Engineer: The target is a PTS EIIA type-2 domain-containing protein from Lacticaseibacillus, and the binder is a nanobody, numbered sequentially along its chain rather than by an antibody scheme.

Target: MLATYTNLNAISTNQDYSTASTALHAAGTLLERGGFSNPAYTDAILDNYQHNGAYFVIAPGIALPHARPIGVLKSGISILTLKTPLDFGNTANGPADLIVALAATGNNDHLALLSQLVTTLSDRWRYQQLVAAESAAALYQLLE

Starting design: EVQLVESGGGLVQAGGSLRLSCVASGITESLPLMAWYRQPPGNERDWVATIFLGFISYADSVKGRFTVSRDNAKNTLYLQMNSLEPEDTATYYCWDAIEDIWGQGTLVTVSS

Predicted complex (target, then binder):
């Protein structure tokens, strides 16, 4: 279950950001608060966005920011939902309001995390439930 | 260490088709997050497509003409390019977005 890869400190709901970079910084900081990474990884996520663009907007509404595992302490995710969908620059999928930042150690144990993430995010009903959650606790219960 | 090698590029006439391959070596499991980029002559590298396990996304400029697929048994990512146009001329690169590893590229030239 995805709940084993996150915690309440790594989840923030119903936020607003004016720029993609500020949202990505917030998503990375949530990984730090959850114990999955240190600030070097947040910097790496932002650097990856600047160099490679918004390839990580994987479906309408959903962004999966990540970087190579500089500053990753253990595999896990942060989850950030936005009141207003934010444009990262992916015209094919449009703006995103569910930001799931991925910290992966580069070992095979991250594959279980990625498999469960794909299963959850492929279901548009589950996506709608996640973005509608009113609190971190409510969102966390949806991942159990 | 993961290594990526692209192949299948070449010269093709407008309206033609070409299939690119990206073979991964030095891996123990499938590569879950891969992408195709292209760099037109004298221009910056552009995103073409992303594959994240079951999710596939395409840039608007190639949607409907290009198809990404993979063969996990061969650790190979494919880019099927149909209805090619001269503006598709570029060096095509595959990228392992998790390990941040790029292939060396394969040149596609589309003549009018």
């Amino acid at each position: 279950m995805l709940a084993t890869y996150t915690n309440l400190n790594a989840i923030s709901t119903n936020q607003d950001y004016s720029t993609a970079s500020t949202a990505l910084h917030a998503a990375g900081t949530l990984l730090e608060r959850g114990g999955f990474s240190n600030p070097a990884y947040t910097d790496a996520i932002l650097d990856n966005y600047q160099h490679n663009g918004a390839y990580f907007v994987i479906a309408p509404g959903i962004a999966l920011p990540h970087a190579r595992p500089i500053g990753v302490l253990k595999s896990g995710i942060s989850i950030l939902t936005l009141k207003t969908p934010l444009d990262f620059g992916n015209t094919a999928n449009g703006p995103a309001d569910l930001i799931v930042a991925l910290a992966a150690t580069g070992n095979n144990d991250h594959l279980a995390l990625l498999s469960q993430l794909v299963t959850t995010l492929s279901d548009r009903w589950r996506y709608q439930q996640l973005v509608a959650a009113e609190s971190a606790a409510a969102l966390y219960q949806l991942l159990e | 260490e993961v290594q990526l090698v692209e192949s299948g590029g070449g010269l093709v006439q407008a309206g033609g088709s070409l299939r690119l391959s990206c073979v991964a070596s030095g891996i123990t499991e499938s590569l879950p997050l891969m992408a195709w980029y292209r760099q037109p002559p004298g221009n910056e590298r552009d995103w073409v497509a992303t594959i994240f396990l079951g999710f596939i996304s395409y840039a608007d400029s190639v949607k409907g003409r290009f198809t990404v697929s993979r063969d996990n048994a061969k650790n190979t990512l494919y880019l099927q390019m149909n209805s090619l146009e001269p503006e598709d001329t570029a060096t095509y690169y595959c990228w392992d977005a998790i390990e941040d590893i790029w292939g060396q590229g394969t040149l596609v030239t589309v003549s009018s």

How does the nanobody sit?

Analyst: Every structure and binding effect here is computed, not measured. The binder's CDR2 residues F52, L53 and F55 cover a hydrophobic patch that includes target I58, L64, L114 and V118. Binder W47, W95 and A97 gather around target Y55, while binder L33 rests on target H66. Hydrogen bonds come from binder Y37, T50, S57 and D60.

Engineer: The opening trial is S to D at position 57 in CDR2. The serine hydrogen-bonds to target N93 and the backbone of target I58. Is the prediction better, worse or a tie?

Analyst: Far worse, with no reliable pose for the variant. Aspartate is charged and its side chain normally cannot donate a hydrogen bond, so it probably makes a poor substitute for a hydroxyl tucked against the target.

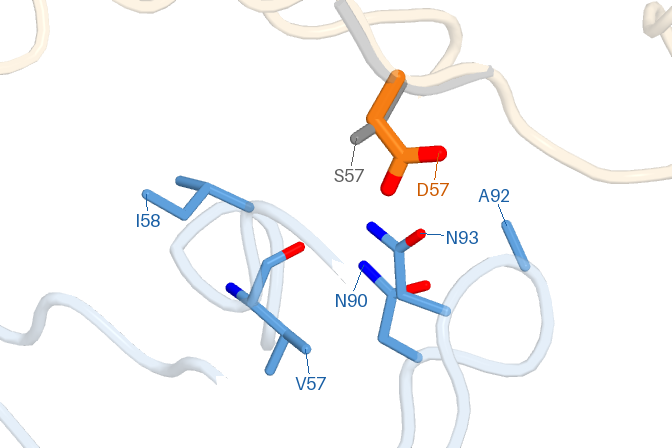
S to D at position 57, with the variant laid onto the earlier pose near target I58 and N93, showing the old side chain in gray, the new in orange and target residues in blue. Only one of the repeated predictions is pictured each time, with dashes for its possible hydrogen bonds; the discussion ignores those that don't recur across predictions.

Engineer: Take T to G at position 28 in CDR1, where the threonine only grazes target N108. What is the expected effect on binding?

Analyst: Negligible. Glycine makes no lasting target contact, but there seems to be little to lose. The starting design remains the incumbent, our running best.

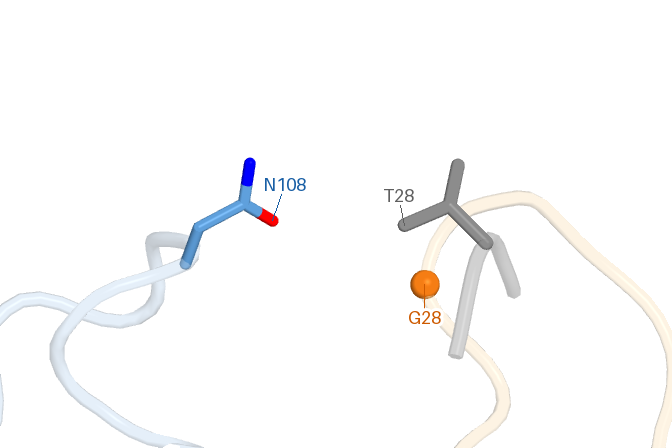
T to G at position 28, beside target N108.

Engineer: What does I to Y at position 98 in CDR3 do to the interaction? The isoleucine brushes target H66, A67, R68, P69 and L102.

Analyst: The interaction is predicted to hold about steady, so the incumbent stays. Tyrosine hydrogen-bonds to the backbone of target A104 and G106, and lies against those residues and H110. Shedding water from these polar groups may cost as much as the new bonds return.

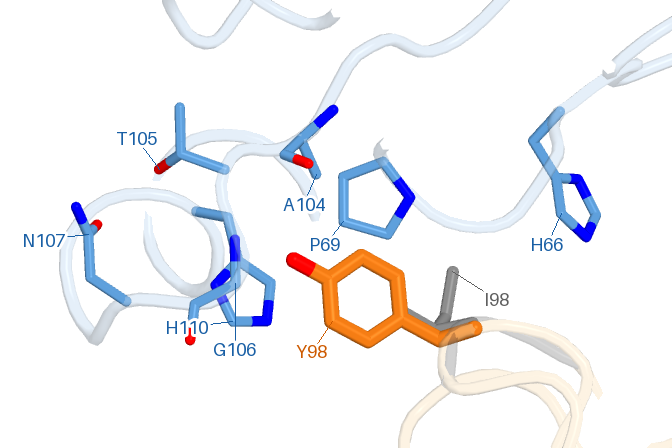
I to Y at position 98, with target H66, A104, G106 and H110.

Engineer: How would you tag T to Y at position 50 in CDR2? The threonine hydrogen-bonds to the backbone of target Y55.

Analyst: Much worse in the prediction. The ring contacts target Y55 and I58, but the backbone bond is gone. Binder S57 also loses its hydrogen bonds, and binder W47 leaves target N90. Binder L33 and F52 pick up target L114 and L117 respectively, yet the bulky ring appears to disrupt more than it adds.

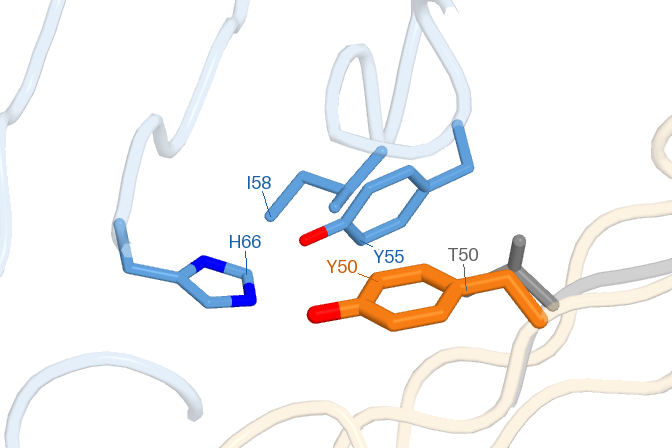
T to Y at position 50, with target Y55, I58 and H66.

Engineer: Consider A to K at position 97 in CDR3, where the alanine sits against target Y55. What is the consequence for binding?

Analyst: A steep predicted decline, with no dependable pose. A long, charged side chain probably cannot fit where a methyl group meets the target's ring.

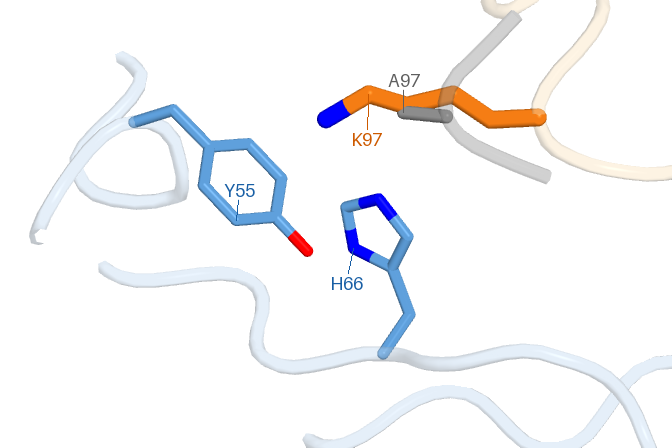
A to K at position 97, near target Y55 and H66.

Engineer: And what happens to the interaction with L to R at position 33 in CDR1? The leucine touches target H66.

Analyst: It is expected to loosen greatly, and the binding position becomes uncertain. The surroundings are largely hydrophobic, so arginine's charge would likely be buried without a partner.

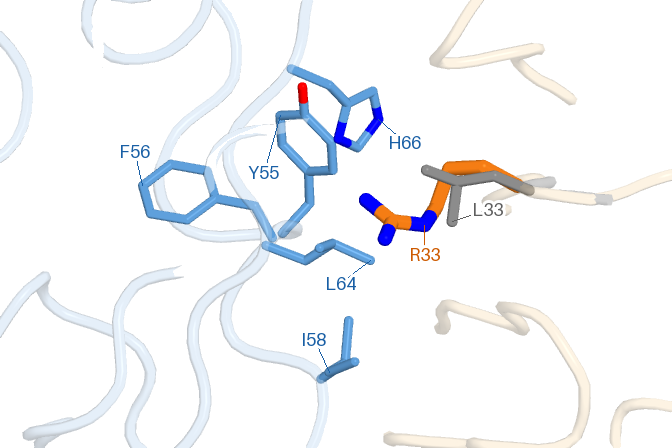
L to R at position 33, near target Y55, F56, I58, L64 and H66.

Engineer: Take that same leucine on target H66, with L to D at position 33. Better, worse or tie?

Analyst: Far worse, as modelled. Aspartate keeps touching H66 and hydrogen-bonds to it. However, binder F52 gains H66 while losing target L114 and V118, and binder W47 loses target N90. The new bond apparently cannot pay for a buried charge and poorer hydrophobic packing.

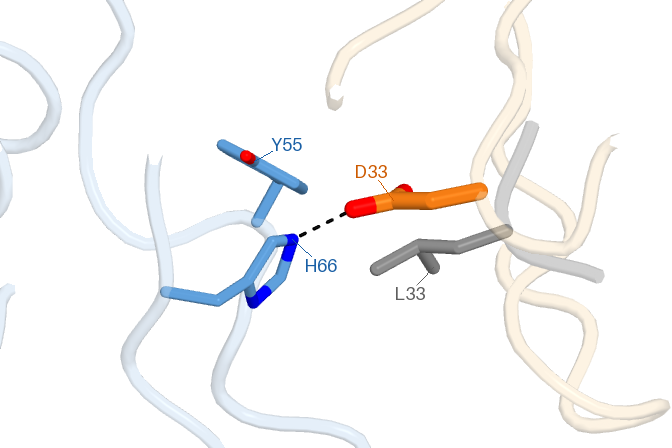
L to D at position 33, with target Y55 and H66.

Engineer: What is your verdict on L to W at position 33, again replacing the leucine on target H66?

Analyst: Improvement, by prediction, and this variant becomes the incumbent. Tryptophan keeps H66 and extends to target Y55, F56, I58 and L64. Its broad, uncharged ring probably fills a hollow that leucine only partly occupies, which also fits the poor showing of both charged residues.

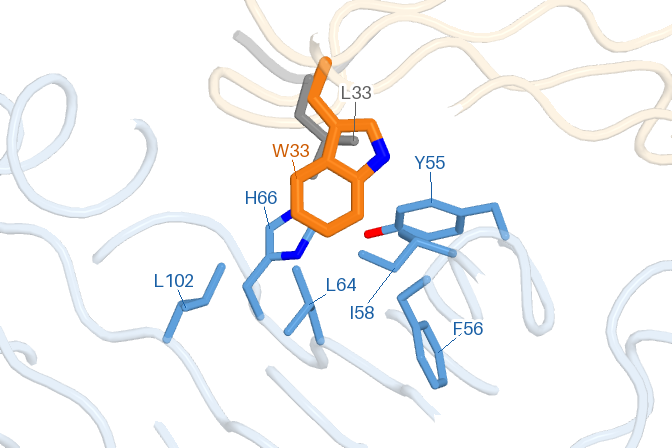
L to W at position 33, among target Y55, F56, I58, L64 and H66.

Engineer: How does F to L at position 55 in CDR2 affect the interaction? The phenylalanine covers target I58, A59, V118, L121 and S122.

Analyst: No notable change is predicted, and the incumbent keeps its phenylalanine. Leucine barely reaches target I58, so the contacts do not explain the tie. An extensive contact need not be an essential one.

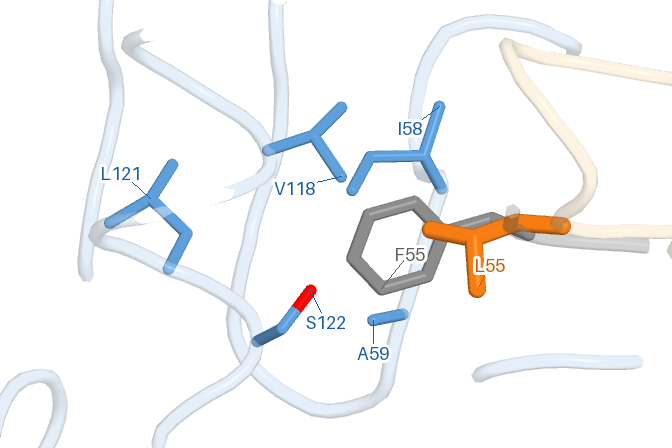
F to L at position 55, with target I58, A59, V118, L121 and S122.

Engineer: Which tag goes to A to S at position 97? In the incumbent, the alanine touches target Y55 and its backbone hydrogen-bonds to target H66.

Analyst: Better in the prediction, so S97 joins W33 in the incumbent. Serine retains Y55 and both packs against H66 and hydrogen-bonds to it. Binder I98 now settles against H66 too. Unlike lysine, serine seems small enough to fit while offering the histidine a polar partner.

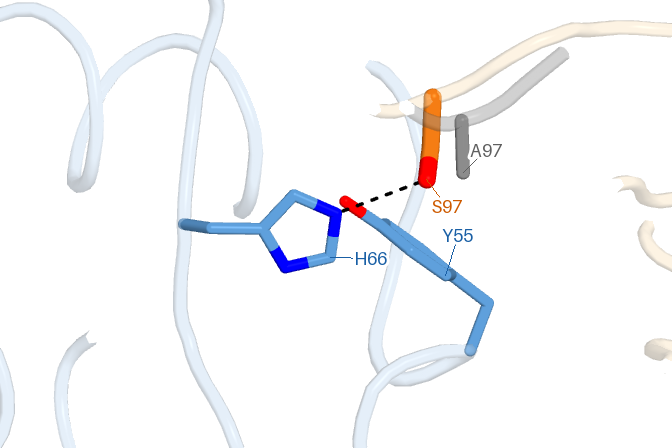
A to S at position 97, with target Y55 and H66.

Engineer: What binding consequence follows from S to H at position 30 in CDR1? The serine has no stable target contact.

Analyst: Essentially none is expected, and the mutation is not kept. Histidine just skims target L111, probably too lightly to matter.

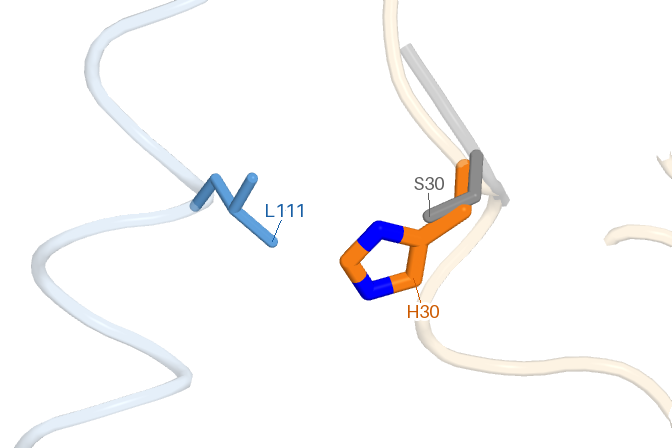
S to H at position 30, near target L111.

Engineer: What does T to G at position 28 do to the interaction in this incumbent? The threonine now has no persistent target contact.

Analyst: It loosens the predicted interaction, so threonine stays. Glycine makes no steady contact either, but binder E29 loses target L111, and binder P32 loses L111 and L114. Meanwhile binder W33 gains target L102 and L114, and binder F52 gains target Y55. Glycine's flexibility may let CDR1 shift. The same mutation ties in the starting design, so its effect appears to depend on the rest of the binder.

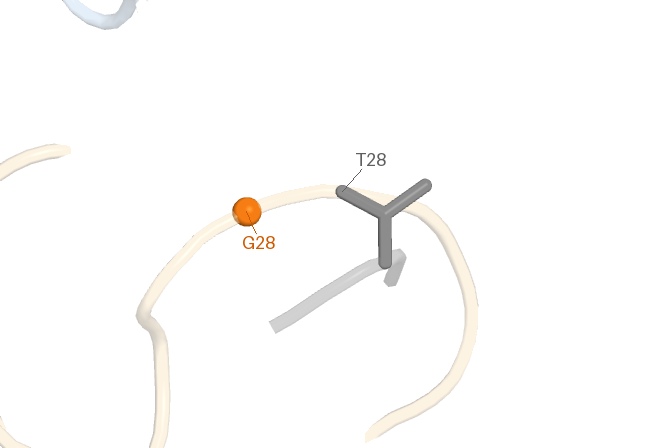
T to G at position 28, with the old binder laid onto the new pose and no target residue close enough to draw.

Engineer: Is P to D at position 32 in CDR1 better, worse or a tie? The proline lies against target L111 and L114.

Analyst: A predicted tie, leaving the incumbent unchanged. Aspartate holds no target contact and may keep its charge in water. Binder W33 trades target Y55, F56 and I58 for L102 and L114, while binder F52 picks up target Y55. That repacking might offset the losses, though the contacts alone cannot settle it.

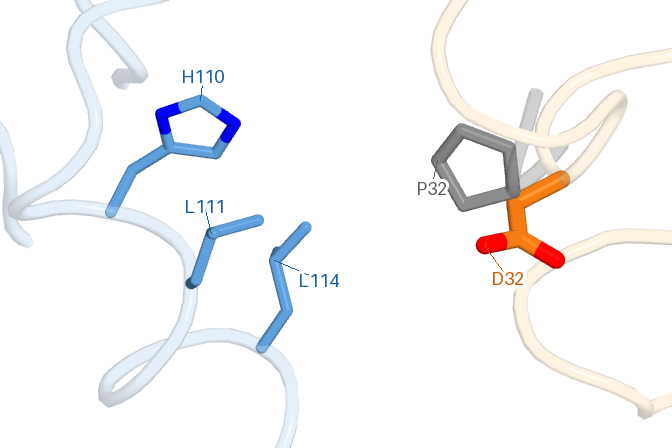
P to D at position 32, with target H110, L111 and L114.

Engineer: Give me a word for I to L at position 98, where the isoleucine now rests on target H66.

Analyst: Improvement, as computed, and L98 enters the incumbent. Leucine touches the same histidine, so the contacts offer no explanation. Moving the side chain's branch away from the backbone may ease the fit.

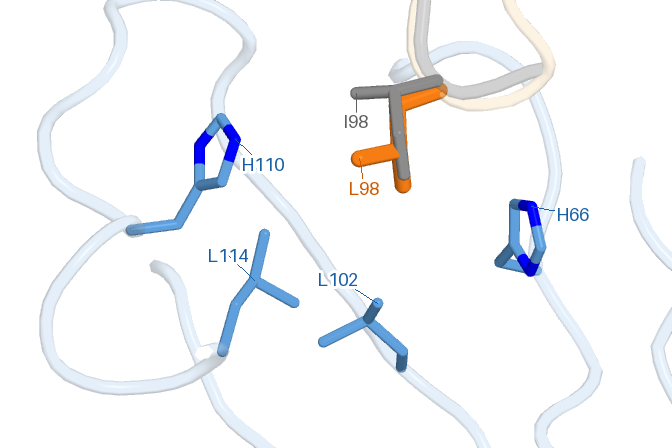
I to L at position 98, with target H66, L102, H110 and L114.

Engineer: What does L to W at position 98 do to the interaction, replacing that leucine on target H66?

Analyst: It is predicted to loosen it sharply, so leucine stays. Tryptophan leaves H66 for target L102, A104 and L114, and binder E29 gains a hydrogen bond to target H110. Size alone is a doubtful explanation, since tyrosine ties with isoleucine in the starting design. Giving up the H66 contact established since then may be the greater cost.

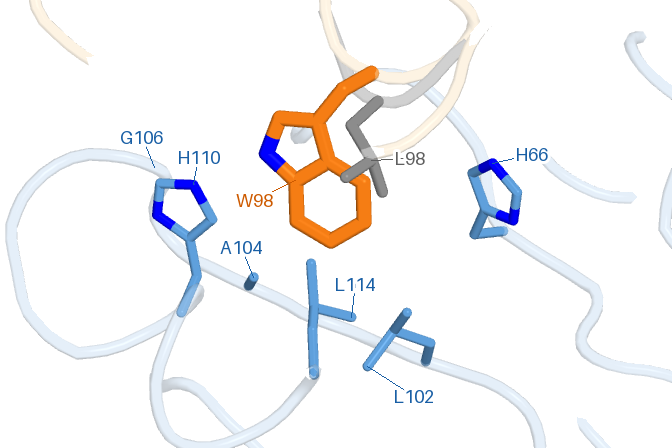
L to W at position 98, with target H66, L102, A104, H110 and L114.

Engineer: Which design comes out best overall?

Analyst: The one carrying L to W at position 33, A to S at position 97 and I to L at position 98. Its predicted binding is far better than the start's, and its interface is modelled with confidence.

Final design: EVQLVESGGGLVQAGGSLRLSCVASGITESLPWMAWYRQPPGNERDWVATIFLGFISYADSVKGRFTVSRDNAKNTLYLQMNSLEPEDTATYYCWDSLEDIWGQGTLVTVSS

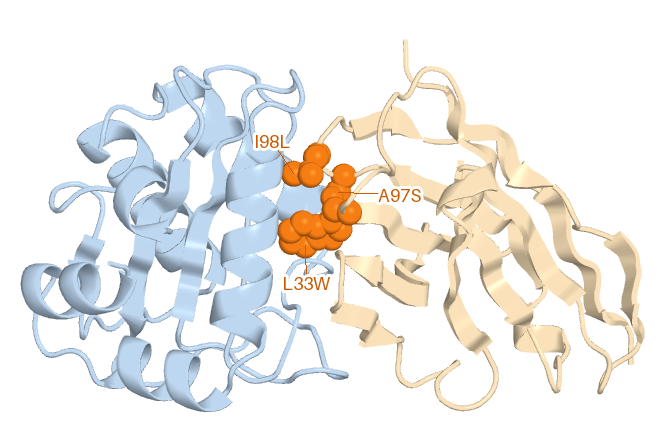
The whole final complex, with the target in pale blue, the binder in pale orange and the side chains that differ from the start as orange spheres.

Engineer: So what does this target want from a binder?

Analyst: The predictions favor close, uncharged packing around target Y55 and H66, where all the retained mutations sit. That means a large aromatic at binder position 33, a small hydroxyl at 97 and leucine at 98. Binder F52 and L53 cover target L114 and V118, while binder W47 and W95 flank target Y55, although no trial varies these. The small polar binder residues T50 and S57 are worth keeping, whereas positions 30, 32 and 55 tolerate the replacements tried.

The predictions argue against either charge at binder position 33, aspartate at 57, lysine at 97, tyrosine at 50 and tryptophan at 98, and against glycine at 28 once W33 and S97 are present. They favor new contacts that leave the surrounding packing and hydrogen bonds in place.